# Supplementary Note: Sequential Mutations in a 65-Residue Minibinder Against a DUF4440 Domain-Containing Protein

The target is a DUF4440 domain-containing protein from Polynucleobacter, and the sequence used may be only one domain of it. "DUF" marks a domain of unknown function.

Target sequence: MAANQNDIEVEAELLERQSVQYIQEQNWDALEAMLDPACQFIAKSGSYDRTSAMKLMKEMNLGPVEFKDFKVTQAGDNLIVSFCIAAIEYRDGTQLSPQFSPRLSVWKTQNGQRKCIAYADLIAS

The site combines three kinds of surface. Target helices supply a face running from Asp7 to Glu25, which mixes acidic residues (Asp7, Glu11, Glu13, Glu25) with Leu14, Leu15, Arg17, Gln18, Gln21 and Gln24. Target strands add Pro64, Val65, Glu66, Phe67, Ala86, Ala87 and Ile88, and nearby loops add Pro98 and Phe100.

The binder is a minibinder that meets this site with two helices.

Starting binder sequence: SSSEILKRFKWYQMQQLIELLLRFIRFMRKIRKKSGNNGKISPRDERILSMMLRILIRMARQLAQ

Modelled complex:
Amino acid sequence: MAANQNDIEVEAELLERQSVQYIQEQNWDALEAMLDPACQFIAKSGSYDRTSAMKLMKEMNLGPVEFKDFKVTQAGDNLIVSFCIAAIEYRDGTQLSPQFSPRLSVWKTQNGQRKCIAYADLIAS
Amino acid sequence: SSSEILKRFKWYQMQQLIELLLRFIRFMRKIRKKSGNNGKISPRDERILSMMLRILIRMARQLAQ
Repeated sequence: MAANQNDIEVEAELLERQSVQYIQEQNWDALEAMLDPACQFIAKSGSYDRTSAMKLMKEMNLGPVEFKDFKVTQAGDNLIVSFCIAAIEYRDGTQLSPQFSPRLSVWKTQNGQRKCIAYADLIAS
Repeated sequence: SSSEILKRFKWYQMQQLIELLLRFIRFMRKIRKKSGNNGKISPRDERILSMMLRILIRMARQLAQ
């Protein structure tokens, strides 16, 4: 049990870091491959399906990031991941605020691979 | 200022890289113990190692910019 908890915590952090790196690289094929076809994204601006979430992320100009406070639970074939992220993001040549804000995601296992099926951007107003 | 914020993030990126390198080393030692004499790595462990390595390389490139 303790070894399984450590293993899923490492894997979850790697999944979140890898998805952010694909955004930073603008490697959209690799990013889309991490998303389940039925995934749902929710943010302050509304809810998104896989296609509209990819469109939103392609409009990001994501710079350096910092993660903290990863917590992971396993529910059957799903990892439920919470964490905080602070990021430098550029819009029309201006830098956006780099404050930490919480995230919640769910990653299912499919054919030995993890796919994101839900992601919530919980930025406080 | 913007310059101070960028310096802060560059410092944090260095700390994150060091931490992940240490985790990579510990994970490699754990796999070496599990694999015994023939050195076979399970498909799951191979996937995790590949992910760690890709992340480490990216972080190092970002710091060099």

In the starting model, binder helix 1 places Phe9 over the strand surface, with Ile5 and Leu6 beside it, while Arg23 and Lys30 form salt bridges with target Glu13 and Asp7. Binder helix 2 lays Met51, Met52 and Ile55 against the target's helical face, with Arg47, Arg54, Arg58 and Gln62 making polar contacts around them.

All structures and binding effects here are computed, not measured. Whether any of these designs binds in reality is unknown. Each mutant is built on the current lead, which is at first the starting design.

## 1. Arginine in place of Ile5

The Ile5-to-arginine change is predicted to hurt binding, and the current lead stays. Ile5, in binder helix 1, rests against target Pro98. The model does not place the mutant reliably, so no new contacts can be read. A likely reason is that a charged side chain replaces a nonpolar one beside a nonpolar proline.

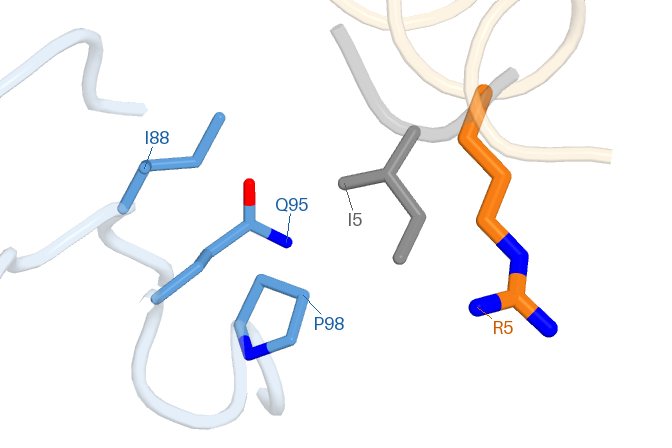
Arginine (orange) in place of binder Ile5 (gray), laid onto the earlier pose, with target Ile88, Gln95 and Pro98 in blue. Throughout, dashed lines are the polar contacts of just the one model drawn; the text counts only contacts that most of the models share.

## 2. Aspartate in place of Glu19 and glutamate in place of Lys34

The grip of the Glu19-to-aspartate, Lys34-to-glutamate variant on the target is predicted to loosen greatly. The current lead is kept. Both residues lie in binder helix 1, and neither has a steady target contact beforehand. The first mutation keeps the negative charge and the second reverses a positive one. No dependable pose emerges for the mutant, so the contacts do not explain the loss, and the two mutations cannot be told apart.

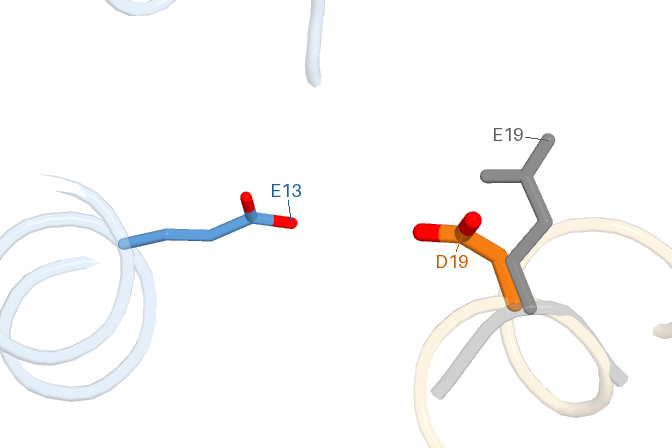
Aspartate in place of binder Glu19, laid onto the earlier pose, near target Glu13.

## 3. Lysine in place of Arg58

What lysine in place of Arg58 does to binding is, by prediction, weaken it, so the lead is unchanged. In binder helix 2, Arg58 lies against target Gln21 and Glu25 and forms a salt bridge with Glu25. Lysine keeps the positive charge, yet the model loses confidence in how the mutant docks. Charge alone therefore seems not to be enough here; the larger, more polar end of arginine may matter too.

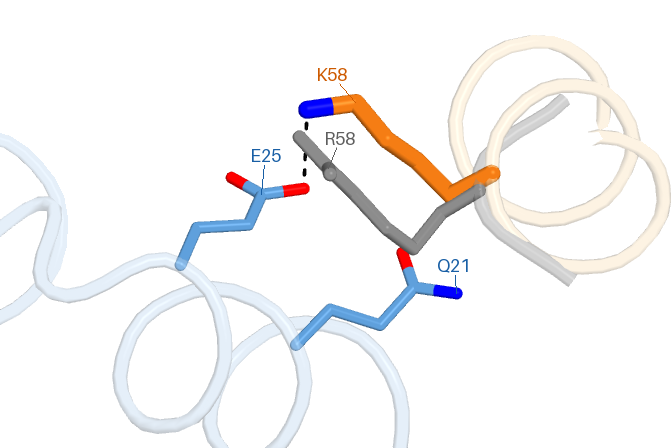
Lysine in place of binder Arg58, with target Gln21 and Glu25.

## 4. Alanine in place of Ile5 and methionine in place of Gln62

Alanine in place of Ile5 with methionine in place of Gln62, applied to this binder, yields what is predicted to be a much looser binder of the target. Neither mutation is carried forward. Before the change, Ile5 in helix 1 touches target Pro98, and Gln62 in helix 2 hydrogen-bonds to target Gln24. The mutant has no trustworthy pose. Alanine offers less nonpolar surface and methionine cannot replace glutamine's hydrogen bond, so either could contribute, and the pair does not show which matters more.

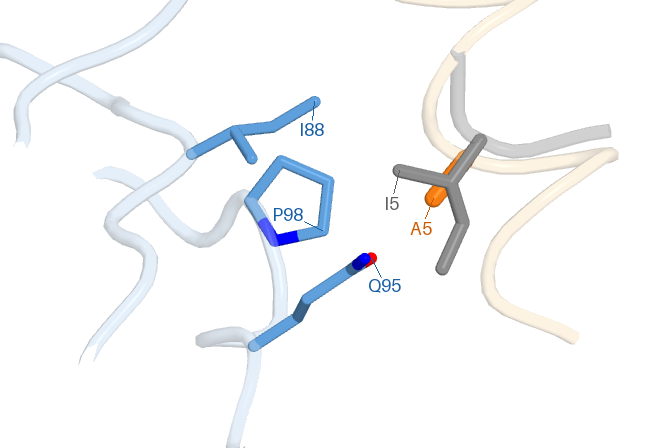
Alanine in place of binder Ile5, with target Ile88, Gln95 and Pro98.

## 5. Leucine in place of Gln13

Under leucine in place of Gln13, the predicted affinity of this binder moves sharply downward. The current lead remains in place. Gln13, in binder helix 1, makes only light contact with target Pro64 and Val65. Leucine might be expected to suit these nonpolar neighbors, but the model finds no pose it can support. The contacts leave this result unexplained.

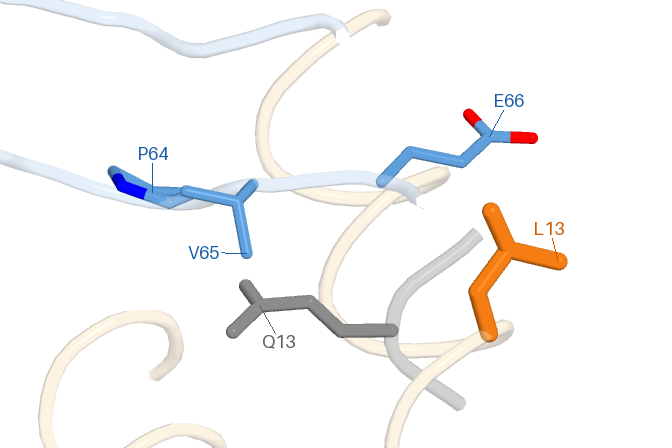
Leucine in place of binder Gln13, laid onto the earlier pose, with target Pro64, Val65 and Glu66.

## 6. Serine in place of Arg61

The Arg61-to-serine variant has been scored against the current lead, and its predicted binding is judged far worse. The lead does not change. Arg61, in binder helix 2, has no steady target contact in the model, and the mutant's placement is too uncertain to compare. One possible reason is the loss of a positive charge near an acidic target helix, but no contact confirms it.

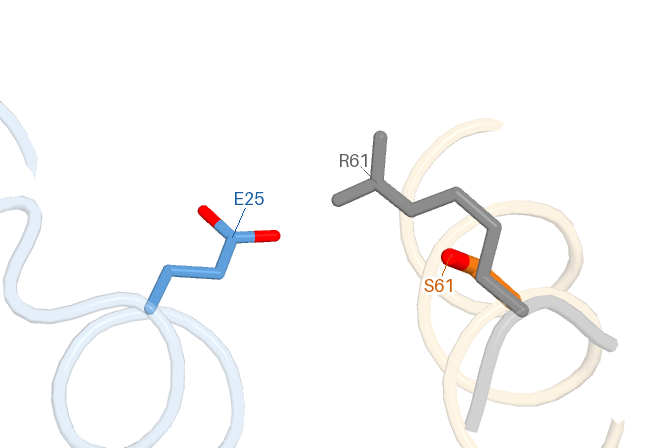
Serine in place of binder Arg61, laid onto the earlier pose, near target Glu25.

## 7. Isoleucine in place of Phe9

The Phe9-to-isoleucine change is predicted to hurt binding badly, and the lead keeps its phenylalanine. Phe9 is the broadest nonpolar contact of binder helix 1, reaching target Pro64, Val65, Glu66, Ala86, Ala87, Ile88 and Pro98. With isoleucine, the model no longer settles on a reliable complex. Isoleucine is nonpolar too, but smaller and not aromatic, so it probably fills this surface less completely.

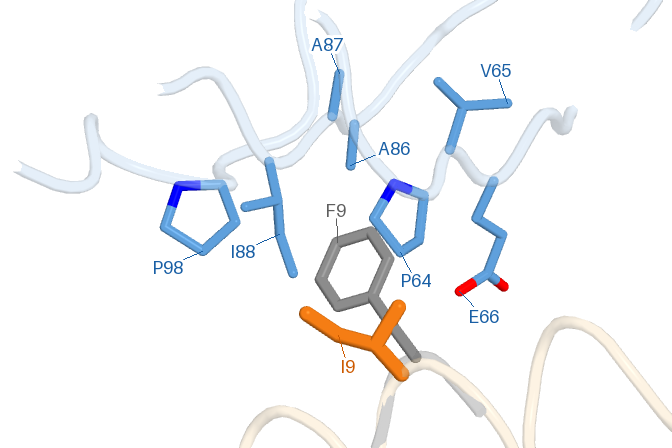
Isoleucine in place of binder Phe9, laid onto the earlier pose, with target Pro64, Val65, Glu66, Ala86, Ala87, Ile88 and Pro98.

## 8. Isoleucine in place of Arg54 and tryptophan in place of Ile55

The grip of the Arg54-to-isoleucine, Ile55-to-tryptophan variant on the target is predicted to loosen greatly, and the current lead stands. In binder helix 2, Arg54 hydrogen-bonds to target Tyr22. Its neighbor Ile55 packs among target Leu14, Arg17, Gln18 and Gln21, and its backbone also hydrogen-bonds to Gln21. The mutant's pose is unreliable. Tryptophan may be too large for the space isoleucine occupies, but the loss of arginine's polar group could equally contribute.

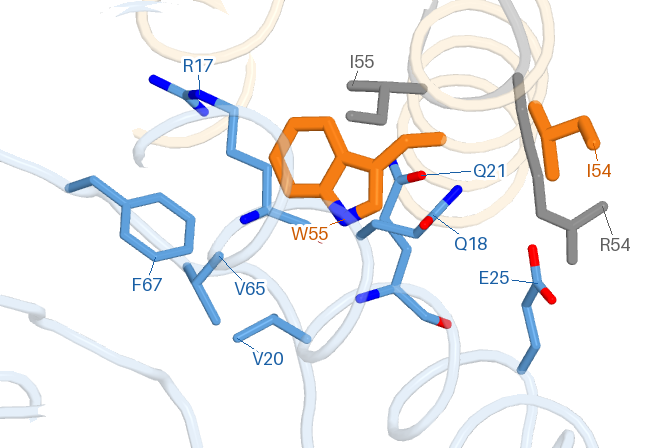
Tryptophan in place of binder Ile55 and isoleucine in place of Arg54, laid onto the earlier pose, with target Arg17, Gln18, Val20, Gln21, Glu25, Val65 and Phe67.

## 9. Proline in place of Leu6

What proline in place of Leu6 does to binding is, by prediction, weaken it. The lead is retained. Leu6, in binder helix 1, packs against target Ile88, and proline still does so. Around it, Ile5 moves its contact from target Pro98 to Pro64, and Gln13 gains a hydrogen bond to the backbone of target Val65. The contact count does not account for the loss; proline's poor fit within helices is a plausible cause.

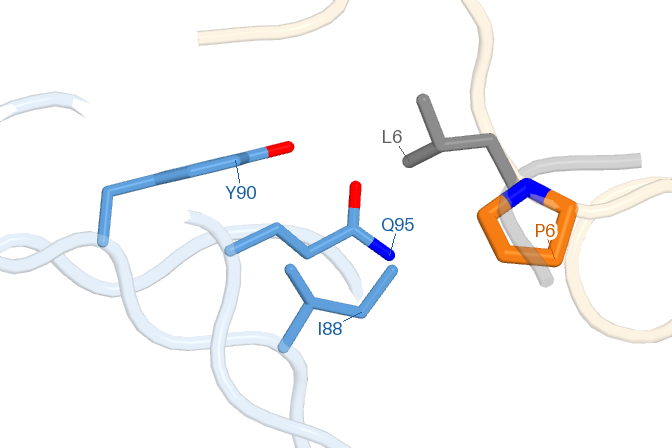
Proline in place of binder Leu6, with target Ile88, Tyr90 and Gln95.

## 10. Serine in place of Arg54 and asparagine in place of Arg58

Serine in place of Arg54 with asparagine in place of Arg58, applied to this binder, yields what is predicted to be a much tighter binder of the target. Both mutations are carried forward in a new lead. In helix 2, Arg54's hydrogen bond to target Tyr22 gives way to one from Ser54 to Gln21. Arg58 loses its salt bridge with target Glu25, while Asn58 still packs on Gln21 and hydrogen-bonds to Gln24. In helix 1, Tyr12 gains a hydrogen bond to the backbone of target Phe67, though Gln16 no longer packs on Glu66, nor Ile55 on Gln21. Small polar side chains may suit this glutamine-rich patch better, but the two contributions are not separated.

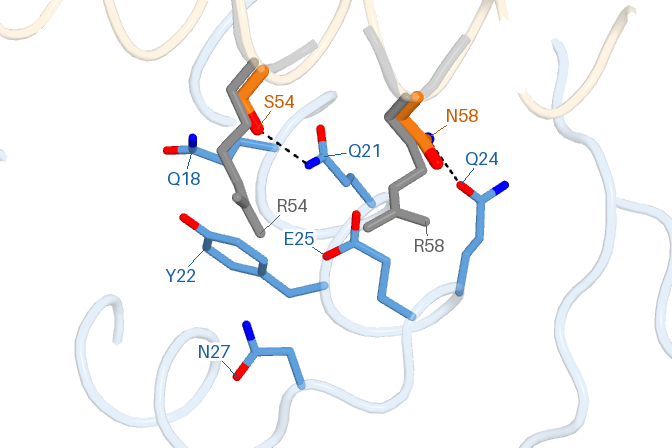
Asparagine in place of binder Arg58 and serine in place of Arg54, with target Gln18, Gln21, Tyr22, Gln24, Glu25 and Asn27.

## 11. Arginine in place of Lys30

Under arginine in place of Lys30, the predicted affinity of this binder moves downward, so lysine remains in the lead. Lys30, in binder helix 1, forms a salt bridge with target Asp7, and arginine forms the same one. With charge and partner both preserved, the contacts give no reason for the loss.

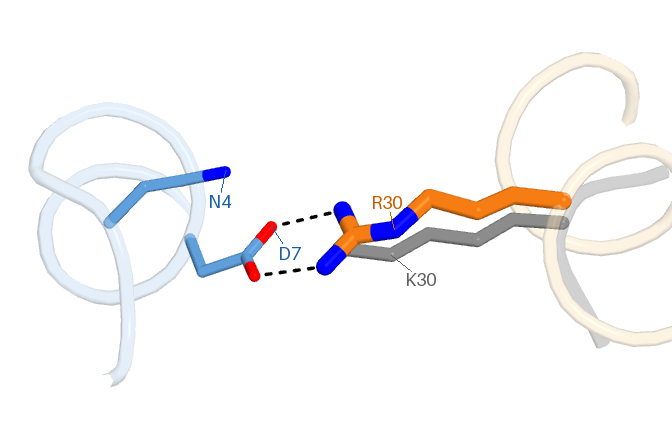
Arginine in place of binder Lys30, with target Asn4 and Asp7.

## 12. Phenylalanine in place of Leu20

The Leu20-to-phenylalanine variant has been scored against the current lead, and its predicted binding is judged far worse. It is not adopted. Leu20, in binder helix 1, only grazes target Leu14, whereas phenylalanine packs firmly against it, and binder Met59 gains a contact with target Arg17. Elsewhere, Arg47 loses its hydrogen bond to the backbone of target Gly112, and Ile55 its contact with Gln18. The larger ring may disturb neighboring contacts worth more than the one it adds.

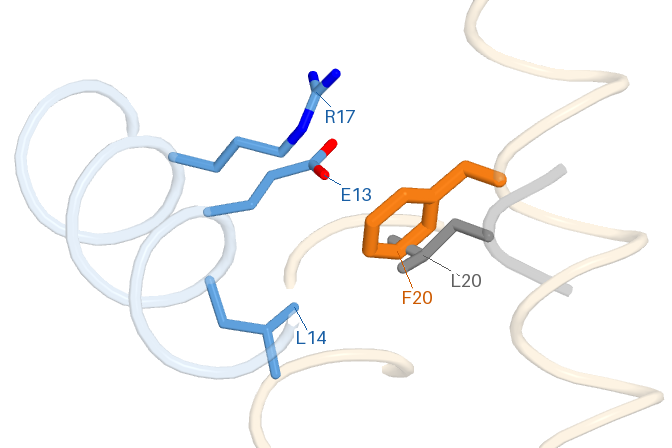
Phenylalanine in place of binder Leu20, with target Glu13, Leu14 and Arg17.

## 13. Valine in place of Ile55

The Ile55-to-valine change is predicted to hurt binding, and isoleucine stays in the lead. In binder helix 2, both side chains pack against target Leu14, Arg17 and Gln18. Valine is slightly smaller, but the list of contacts is the same, so it does not explain the result.

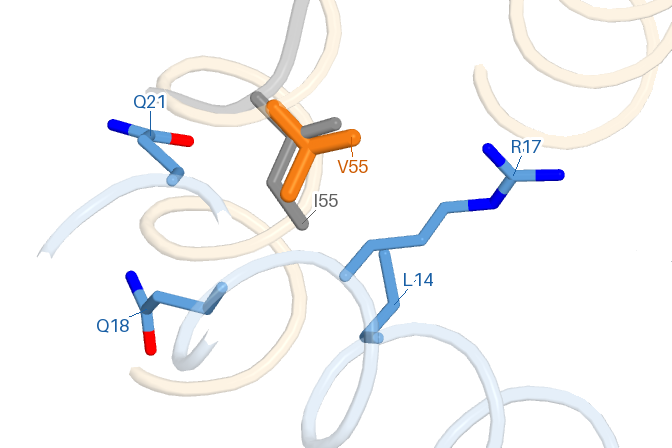
Valine in place of binder Ile55, with target Leu14, Arg17, Gln18 and Gln21.

## 14. Isoleucine in place of Gln13

The grip of the Gln13-to-isoleucine variant on the target is predicted to tighten, and this mutant becomes the current lead. Gln13 has only a light touch on target Pro64, while isoleucine packs against it. Binder Met59 also gains target Arg17, and contact with target Ile88 passes from Leu6 to Ile5. A nonpolar side chain plausibly suits Pro64 better than glutamine does. Leucine fares far worse at this position in the starting design, so side-chain shape or the changed background may matter as well.

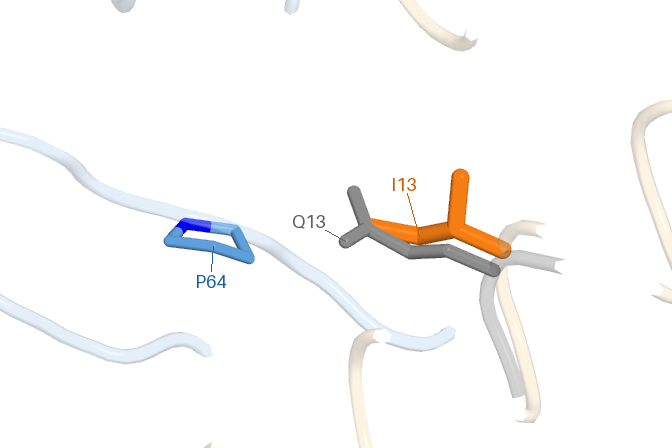
Isoleucine in place of binder Gln13, with target Pro64.

## 15. Arginine in place of Tyr12

What arginine in place of Tyr12 does to binding is, by prediction, strengthen it, and the mutation enters the lead. In helix 1, Tyr12 packs on target Glu66 and hydrogen-bonds to Arg17 and to the backbone of Phe67. Arg12 gives up both hydrogen bonds but keeps the packing and adds a salt bridge with Glu66, replacing one previously made by binder Arg8. Leu6 now reaches target Ile88 and Pro98, and Ile13 reaches Val65, while Ile5 loses Ile88 and Ile48 loses Glu11. The opposite charges of Arg12 and Glu66 offer a likely reason.

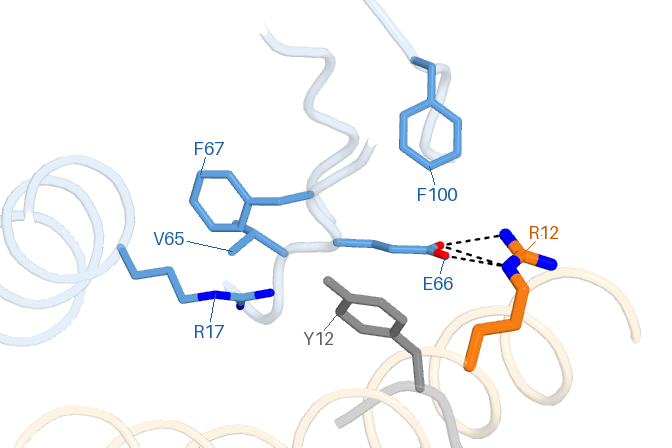
Arginine in place of binder Tyr12, with target Arg17, Val65, Glu66, Phe67 and Phe100.

## 16. Lysine in place of Arg23 and glutamate in place of Lys34

Lysine in place of Arg23 with glutamate in place of Lys34, applied to this binder, yields a binder predicted to be about equivalent to the current lead, which is kept. Both positions are in helix 1. Lys23 preserves the salt bridge with target Glu13, and residue 34 has no steady target contact before or after. Leu6 loses its contact with target Pro98. Retained charge at position 23 fits the small net effect, although opposing effects from the two mutations could also cancel.

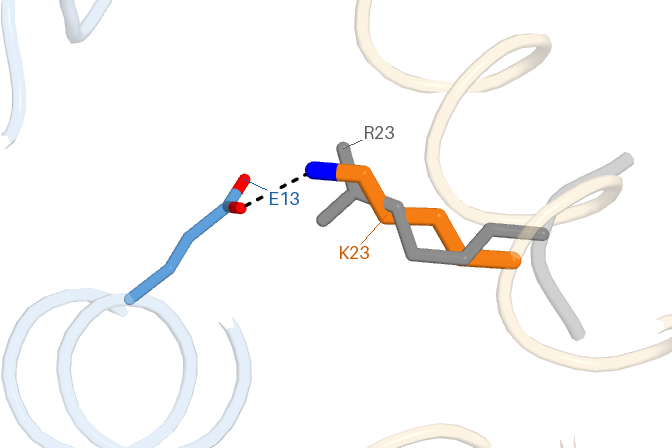
Lysine in place of binder Arg23, with target Glu13.

## 17. Valine in place of Ile55, in the new background

Under valine in place of Ile55, the predicted affinity of this binder does not move appreciably, and the lead retains isoleucine. Valine keeps target Arg17 and Gln18 but loses Leu14, while Ile48, also in binder helix 2, gains target Glu11. The same mutation is predicted to be harmful before Ile13 and Arg12 are present, so its cost appears to depend on the background.

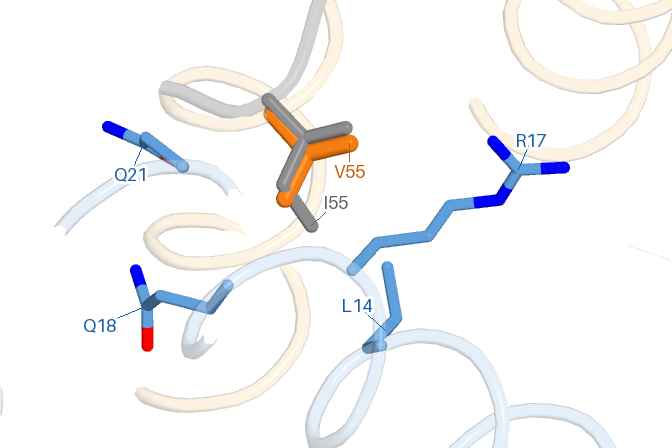
Valine in place of binder Ile55, with target Leu14, Arg17, Gln18 and Gln21.

## 18. Arginine in place of Met14 and valine in place of Ile55

The Met14-to-arginine, Ile55-to-valine variant has been scored against the current lead, and its predicted binding is judged worse. Neither mutation is adopted. Residue 14, in helix 1, has no steady target contact in either form, and Val55 keeps all three of isoleucine's partners. Leu6 loses target Pro98, and Ile48 exchanges Leu14 for Glu11. Valine alone is about neutral in this same lead, so the loss probably comes from Arg14 or from the combination.

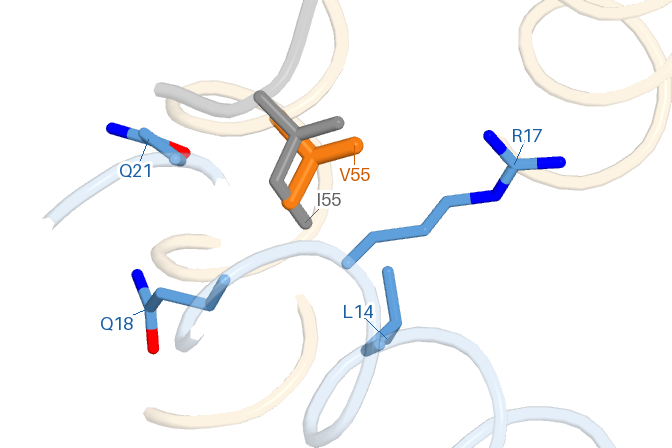
Valine in place of binder Ile55, with target Leu14, Arg17, Gln18 and Gln21.

## The final design

The best design overall is the mutant from section 15. It carries Arg12, Ile13, Ser54 and Asn58, and it is predicted to bind far better than the starting design, with a confidently modeled interface.

Final binder sequence: SSSEILKRFKWRIMQQLIELLLRFIRFMRKIRKKSGNNGKISPRDERILSMMLSILINMARQLAQ

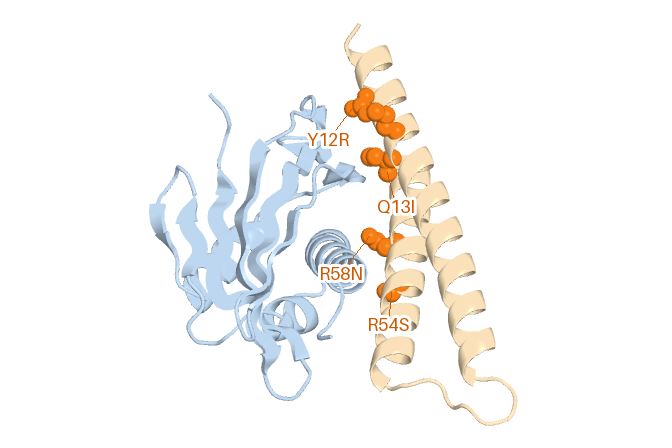
The whole final complex, with the target in pale blue, the binder in pale orange, and side chains that differ from the start as orange spheres.

## What this target wants from a binder

The predictions favor a nonpolar core on helix 1. Phe9 should stay large and aromatic, since isoleucine is far worse there. Position 5 favors isoleucine over arginine; alanine also looks poor, though it was tried only alongside a change at Gln62. Leu6 is better than proline. Position 13 favors isoleucine against Pro64, Val65 and Glu66, but not leucine, at least in the starting design.

Charge works best where it meets its opposite. Arg12 pairs with target Glu66, and position 23 seems to need a positive charge facing Glu13, with arginine or lysine serving about equally. Lys30 pairs with Asp7 and is preferred to arginine, for reasons the contacts do not show. Arg61 is worth keeping: in the final model it forms a salt bridge with target Glu25.

On helix 2, Met51, Met52 and Ile55 cover Leu14 and its neighbors. Position 55 favors isoleucine, tolerates valine in the final background, and may reject tryptophan, which was tried only together with a change at Arg54. Near target Gln21 and Gln24, the pair Ser54 and Asn58 is favored over two arginines, although their separate shares are unknown.

The predictions advise against placing charge on the nonpolar patch by Pro98, shrinking Phe9, or enlarging Leu20. They also caution that positions without a visible contact, such as Arg61, can still matter, and that a mutation's effect can change with its background.